# Mutating a minibinder against a Propionibacteriaceae toxin

The only tryptophan in the target sequence, from a Propionibacteriaceae toxin, lay on a strand, where a phenylalanine from the binder's first helix rested against it. Elsewhere, the 65-residue minibinder paired a strand with the toxin's N-terminal strand and set its last helix against a group of aromatic side chains.

Target sequence: MAIEFTESAGKHGFALTDALRAMSDPEIYVPRFDAARVQGRPDTAAWIGRSRSGTRIEVFGFLVPPRTVVVFHCMEARPKALRRIEEQS

Starting binder: GEDWEVYEEDGEQIVELGPRAERNFRRFMRSQGVTEFSPRKPINRVSTEKYLKMSPGVYEEYVLN

Modelled complex:
């Protein structure tokens, strides 16, 4: 079992530990932020939470079977993402 | 203060999750049909392209711009 952190998740100045902070105590958690479009692919989950510095961030990830957690996006929360999440909560 | 620890062991980066982080990760894992869980996980850094095809719409709309 592993956690994988992509280059894209790190490109906005947030580290894996910022994403972990938000995922461990999320303000909002959406397990099916984006439902899989093709059989055999995972749903994408979203977390809205706080970075270690207190910045409100959006984190996207999914589970790759059997037990790998992938975080592929982490940046300051944007209105577009927040709006989509509100429609699903 | 955080509910996890990140350290290096045998050249491998490891995260060890505390009770709160473990509970939230277990919730996520269970929502995806996985009931087995380990609070100690290796951390790997991977290319963005490795998982592009797993969620292409989200990558295009939110990640790649």
């Amino acid at each position: 079992m592993a956690i994988e952190f992509t280059e894209s998740a790190g490109k906005h100045g947030f580290a894996l530990t910022d994403a972990l902070r938000a995922m461990s105590d999320p303000e909002i958690y959406v397990p099916r932020f984006d439902a899989a479009r093709v059989q055999g692919r995972p749903d994408t989950a979203a977390w809205i939470g706080r970075s270690r510095s207190g910045t409100r961030i959006e984190v996207f990830g999914f589970l790759v079977p059997p037990r790998t957690v992938v975080v592929f996006h982490c940046m300051e929360a944007r209105p577009k993402a927040l709006r989509r999440i509100e429609e699903q909560s | 203060g955080e509910d996890w620890e990140v350290y290096e062991e045998d050249g491998e980066q490891i995260v060890e999750l505390g009770p709160r982080a473990e509970r939230n990760f277990r919730r996520f894992m269970r929502s995806q049909g996985v009931t087995e869980f380990s609070p100690r996980k290796p951390i790997n850094r991977v290319s963005t392209e490795k998982y592009l095809k797993m969620s292409p719409g989200v990558y295009e709309e939110y990640v790649l711009n």

All structures and outcomes here were computed, and no affinity was measured. Each candidate was made from the running best, initially the starting binder, and its mutations were kept only where stated.

## 1. p.Tyr59Ile

Next to the running best, the p.Tyr59Ile variant was predicted to bind worse. Binder Tyr59, in helix 3, had leaned on target Phe72; with isoleucine, no reliable complex emerged. The shorter, branched side chain probably could not replace that ring-to-ring contact.

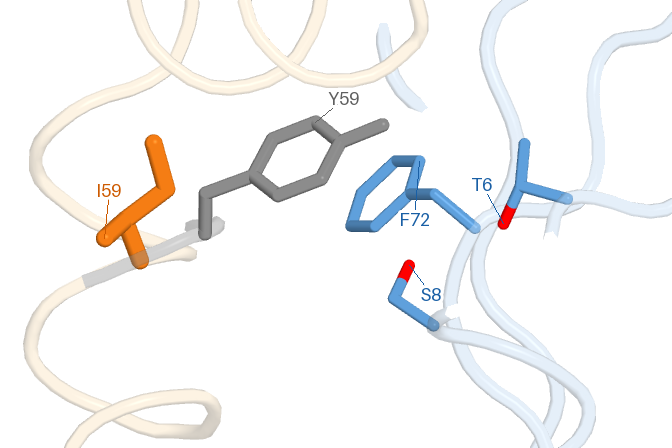
The p.Tyr59Ile site, with the old side chain gray, the new one orange, and target Thr6, Ser8 and Phe72 blue. Each close-up shows one of several predicted models, with close polar atoms joined by dashes; a bond that most other predictions lack is treated as absent in the text.

## 2. p.Arg27Lys, p.Glu36Ala

For p.Arg27Lys with p.Glu36Ala, predicted binding was down. Binder Arg27, in helix 1, had lain against target Tyr29, while the binder's loop residue Glu36 formed a salt bridge with target Arg67. Docking became uncertain, perhaps through loss of the flat guanidinium group, the negative charge, or both.

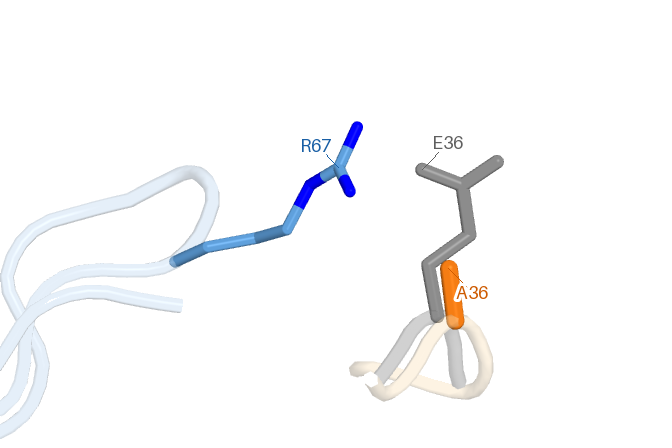
The p.Glu36Ala site beside target Arg67.

## 3. p.Glu36Phe, p.Glu61Gly

Together, p.Glu36Phe and p.Glu61Gly greatly weakened modelled binding, leaving no dependable pose. They removed the acids that had paired with target Arg67 and, from helix 3, with target Lys80 and Arg84. Glycine may also have loosened that helix.

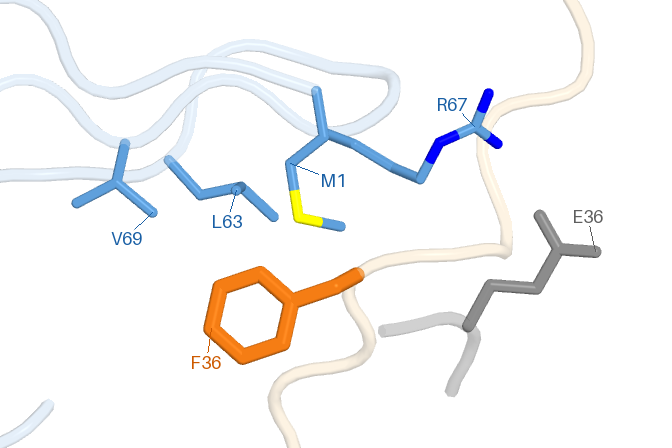
The p.Glu36Phe site, laid onto the earlier pose, with target Met1, Leu63, Arg67 and Val69.

## 4. p.Trp4Phe

Binding after p.Trp4Phe was predicted to be much improved. In binder strand 1, phenylalanine met the same target residues as tryptophan: Thr17, Leu20 and Arg21. Binder Ala21 also gained contact with target Ser24, suggesting that the smaller ring let the binder settle closer to this target helix. This candidate became the running best.

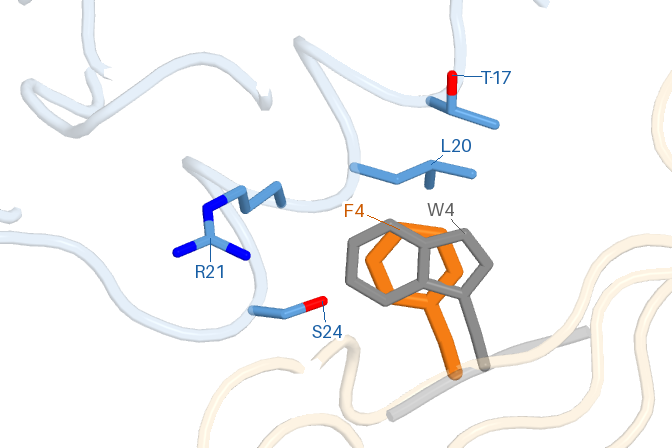
The p.Trp4Phe site with target Thr17, Leu20, Arg21 and Ser24.

## 5. p.Asn44Glu

Introducing p.Asn44Glu brought a steep decline in predicted binding. Binder Asn44, in strand 3, had made backbone hydrogen bonds with target Ile3 and Phe5. Glutamate could in principle keep those, yet the binder could not be placed reliably. Repulsion from nearby target Glu4 was a plausible cause.

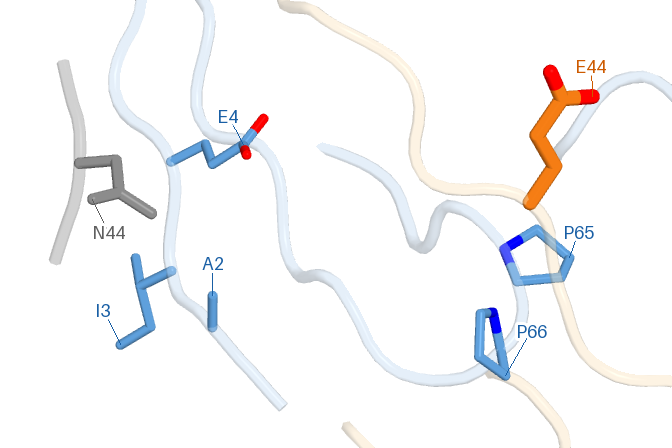
The p.Asn44Glu site, laid onto the earlier pose, near target Ala2, Ile3 and Glu4.

## 6. p.Arg20Ala, p.Glu36Gln

The binder bearing p.Arg20Ala and p.Glu36Gln was expected to engage less tightly than the running best. In helix 1, alanine gave up the salt bridge to target Asp25 and only grazed target Ser24. Binder Gln36 reached target Arg67 through a hydrogen bond instead of an ion pair. Either loss of charge pairing could have mattered.

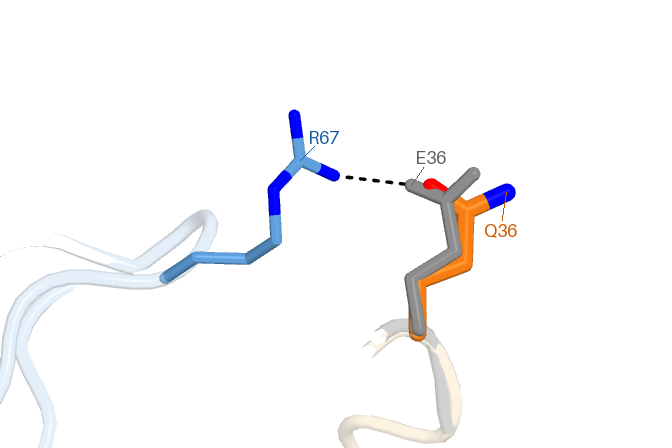
The p.Glu36Gln site beside target Arg67.

## 7. p.Phe4Glu, p.Ser31Ile, p.Pro42Glu

Compared with the running best, the p.Phe4Glu, p.Ser31Ile and p.Pro42Glu candidate was predicted to bind far worse, and its placement was unresolved. A charge replaced the ring beside target Leu20, helix 1 lost the hydroxyl near its hydrogen-bond partner, target Tyr29, and strand 3 lost the proline against target Ala2. Any of these might have been responsible.

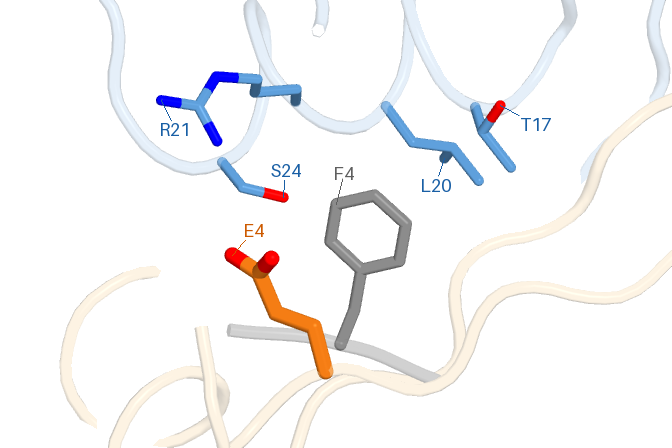
The p.Phe4Glu site, laid onto the earlier pose, with target Thr17, Leu20, Arg21 and Ser24.

## 8. p.Asn24Phe, p.Met54Gln

With p.Asn24Phe and p.Met54Gln, computed binding was sharply down, and no convincing complex formed. Binder Asn24, in helix 1, had hydrogen-bonded to the backbone of target Ser24, which a phenyl ring cannot do. Binder Met54, in helix 2, had covered target Pro42 and Phe62, a greasy patch probably less suited to glutamine.

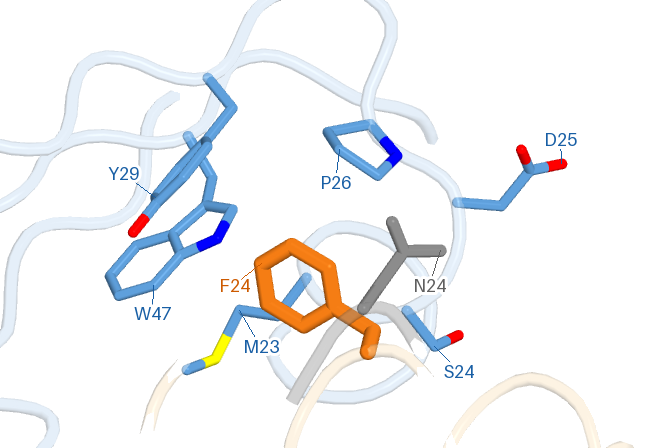
The p.Asn24Phe site with target Ser24, Pro26, Tyr29 and Trp47.

## 9. p.Glu2Tyr, p.Tyr51Gln, p.Tyr59Ile

Combining p.Glu2Tyr, p.Tyr51Gln and p.Tyr59Ile severely weakened predicted binding and left the pose in doubt. Binder Glu2 had paired with target Arg21. Binder Tyr51, in helix 2, had hydrogen-bonded to target Glu4 while touching target Phe62, Val64 and Val70. Those losses probably compounded the mutation at position 59, already unfavorable alone.

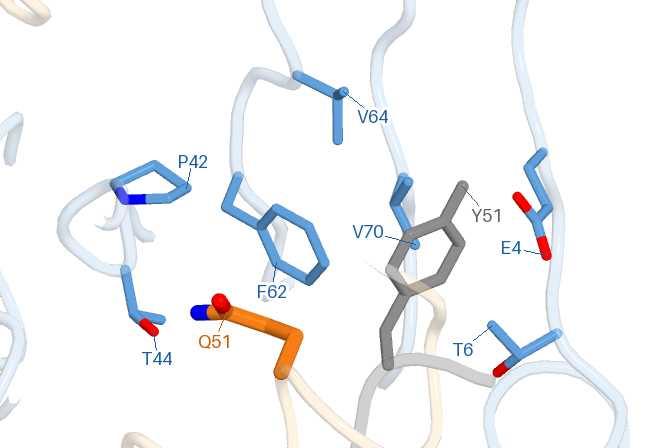
The p.Tyr51Gln site with target Glu4, Phe62, Val64 and Val70.

## 10. p.Arg20Glu, p.Val34Gln

Modelled binding after p.Arg20Glu and p.Val34Gln was greatly reduced, with no trustworthy arrangement to inspect. The charge reversal presumably turned attraction to target Asp25 into repulsion, while the loop mutation put a polar group where valine had met target Leu63.

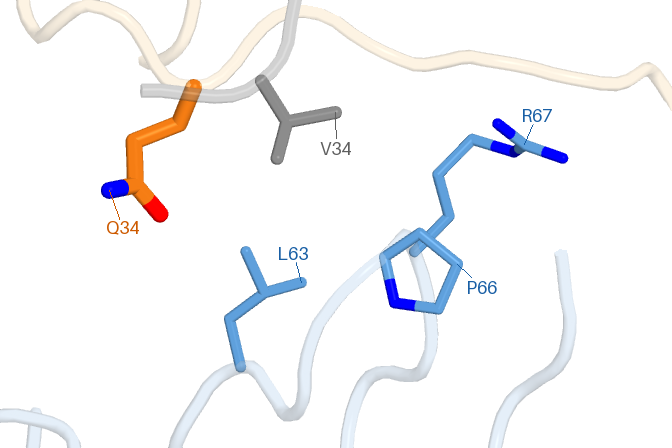
The p.Val34Gln site, laid onto the earlier pose, with target Leu63, Pro66 and Arg67.

## 11. p.Ser47His

Introducing p.Ser47His produced a large decline in predicted binding. This loop serine had merely brushed target Thr6 and Glu7, and histidine found no steady partner. The binder shifted, however, gaining contacts with target Met1 and Leu20 while its strand 3 lost packing against target Ala2 and Leu16 and a backbone bond to target Ile3. A small residue here may have supported the strand pairing indirectly.

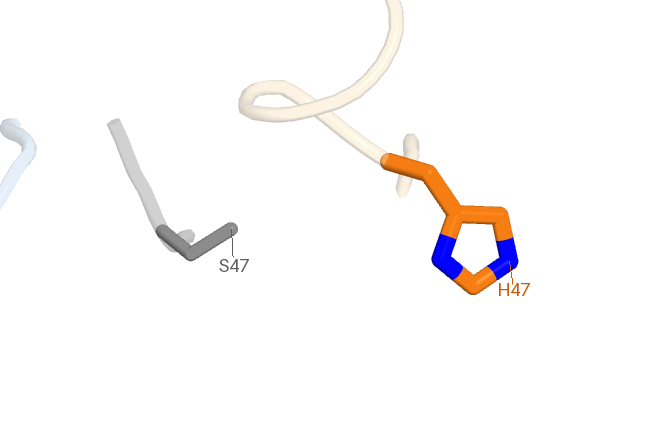
The p.Ser47His site, with the old binder laid onto the new pose and no target residue near enough to draw.

## 12. p.Phe4Tyr

The binder bearing p.Phe4Tyr was predicted to engage far less tightly than the running best. Adding just a hydroxyl to the ring facing target Thr17, Leu20 and Arg21 left no credible pose. Since tryptophan also trailed phenylalanine, this spot seemed to prefer a compact, wholly nonpolar ring.

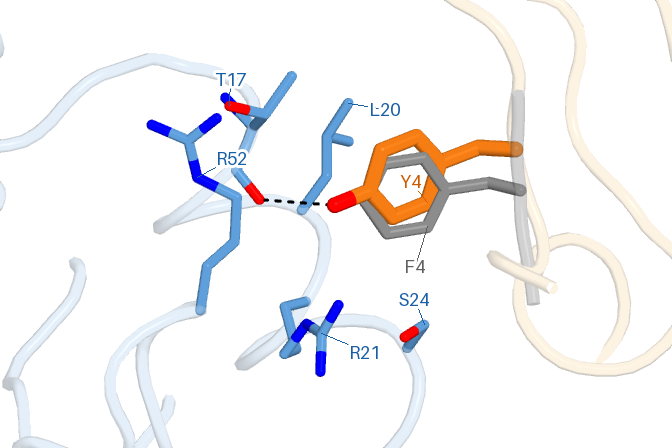
The p.Phe4Tyr site with target Thr17, Leu20, Arg21, Ser24 and Arg52.

## 13. p.Phe28Met, p.Thr48Ser, p.Tyr62Leu

Next to the running best, the p.Phe28Met, p.Thr48Ser and p.Tyr62Leu variant was predicted to bind far worse. Binder Met28 kept target Tyr29 and Trp47 but missed target Ala45, Phe62, Leu63 and Val69, and its helix 1 neighbors let go of Tyr29. Binder Ser48 traded target Ser8 for Thr6 and Glu7, while binder Leu62 retained most of tyrosine's partners. Thinner packing at position 28 was a likely contributor, though it was not isolated.

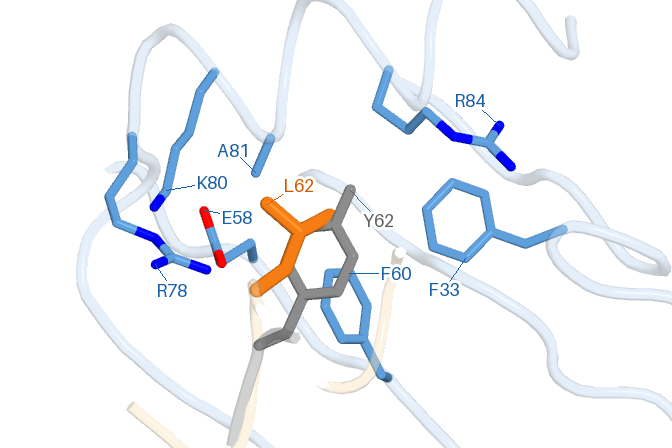
The p.Tyr62Leu site with target Phe33, Phe60, Arg78, Lys80 and Arg84.

## 14. p.Val6Ala, p.Ser47Ala, p.Tyr59Ile

For p.Val6Ala, p.Ser47Ala and p.Tyr59Ile, computed binding was far down and the docking ambiguous. The alanines trimmed a strand 1 valine that had touched target Thr17 and the loop serine near target Thr6. Their effects could not be separated from again losing the ring against target Phe72.

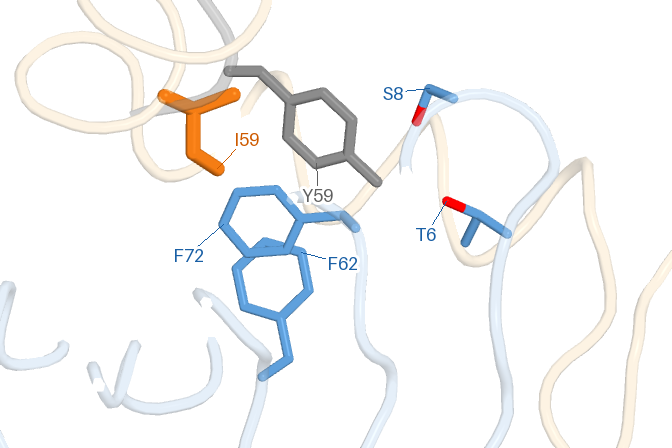
The p.Tyr59Ile site with target Thr6, Ser8, Phe62 and Phe72.

## 15. p.Val46Lys, p.Ser55Thr, p.Tyr62Phe

Together, p.Val46Lys, p.Ser55Thr and p.Tyr62Phe greatly weakened predicted binding, and no firm pose remained. Binder Val46 had paired with the backbone of target Phe5 and Glu7, a strand position that may suit lysine less. Binder Ser55 had hydrogen-bonded to target Thr44, and binder Tyr62 had nestled against target Phe33 and Phe60. No single mutation could be blamed.

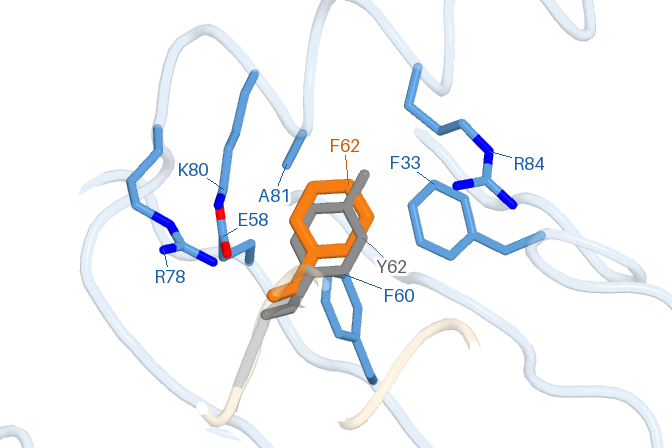
The p.Tyr62Phe site with target Phe33, Phe60, Lys80 and Ala81.

## 16. p.Phe25Tyr, p.Met29Phe, p.Thr48Ile

Expected binding after p.Phe25Tyr, p.Met29Phe and p.Thr48Ile was much reduced. In helix 1, binder Tyr25 exchanged target Ile3 for Ser24, and binder Phe29 exchanged target Arg67 for Val69. In helix 2, binder Ile48 lost threonine's hydrogen bond to target Ser8. Binder Phe4 also slipped off target Thr17, so the added bulk may have disturbed the fit.

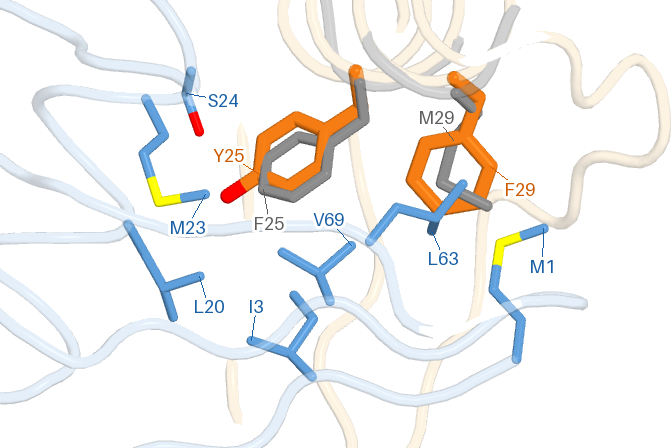
The p.Met29Phe and p.Phe25Tyr sites with target Met1, Ile3, Met23, Ser24, Leu63 and Val69.

## 17. p.Asn44Arg, p.Met54Leu

Introducing p.Asn44Arg and p.Met54Leu gave an improvement in predicted binding. The contacts did not explain it: binder Arg44 kept the backbone bonds to target Ile3 and Phe5, and binder Leu54 still covered target Pro42 and Phe62. Attraction to target Glu4 would fit glutamate's poor showing at position 44, but leucine may have contributed too. Both mutations were carried forward.

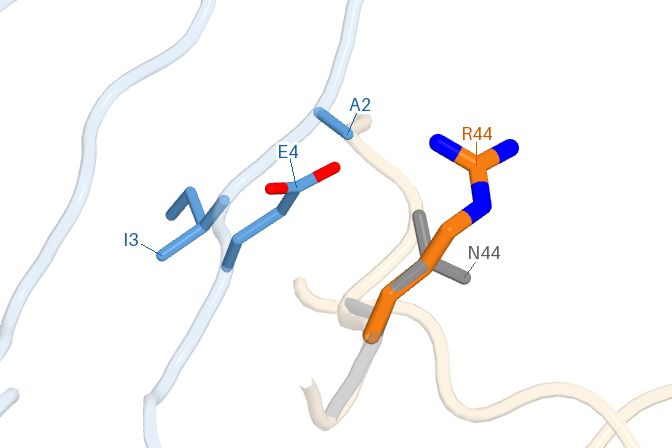
The p.Asn44Arg site with target Ala2, Ile3 and Glu4.

## 18. p.Lys41Phe, p.Ser55Met, p.Tyr62Phe

The binder bearing p.Lys41Phe, p.Ser55Met and p.Tyr62Phe was predicted to engage more tightly than the running best. In strand 3, binder Phe41 reached target Met1 as well as Ile3. Binder Met55, in a loop, gave up the hydrogen bond to target Thr44 but spanned target Phe62 and Phe72. The binder's own Phe62 kept tyrosine's packing and added a backbone hydrogen bond to target Arg78.

Elsewhere, binder Asp3 gained a salt bridge to target Arg21, although binder Arg20 drew near that like charge and some packing on target Phe5 and Phe62 was lost. The new nonpolar contacts may have helped outweigh those costs. All three mutations were kept.

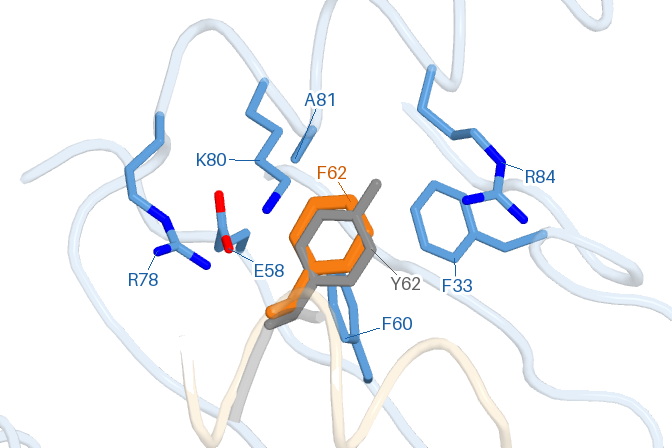
The p.Tyr62Phe site with target Phe33, Phe60, Arg78, Lys80 and Ala81.

## What the predictions favored

Candidate 18 was the best overall, with a confidently modelled interface and far better predicted binding than the start. It carried p.Trp4Phe, p.Lys41Phe, p.Asn44Arg, p.Met54Leu, p.Ser55Met and p.Tyr62Phe.

Final binder: GEDFEVYEEDGEQIVELGPRAERNFRRFMRSQGVTEFSPRFPIRRVSTEKYLKLMPGVYEEFVLN

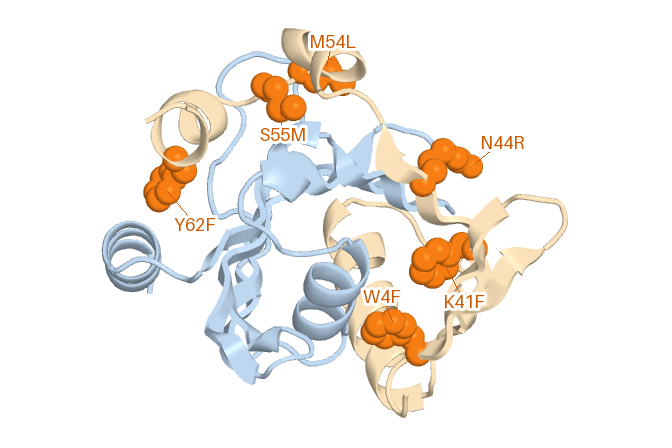
The final complex, with the target pale blue, the binder pale orange, and side chains that differ from the start as orange spheres.

The clearest preferences came from single mutations: phenylalanine at binder position 4 against the target helix, tyrosine over isoleucine at 59 beside target Phe72, and serine over histidine at 47. The predictions also favored intact backbone pairing through binder positions 42, 44 and 46. Arginine suited position 44, and in the final model it formed a salt bridge with target Glu4.

Evidence from combined mutations was less direct. It favored nonpolar side chains at binder positions 25, 29 and 41 around target Met1, phenylalanine at 28 against target Trp47, and nonpolar groups at 54, 55 and 62 over the target's phenylalanines. The better models also kept the hydrogen bonds of binder Asn24, Thr48 and Tyr51, and the salt bridges of binder Arg20, Glu36 and Glu61.

The changes to avoid, by these predictions, were a larger or more polar side chain at binder position 4, an acid at 44, added bulk at 47, and removal of the rings and complementary charges along the interface.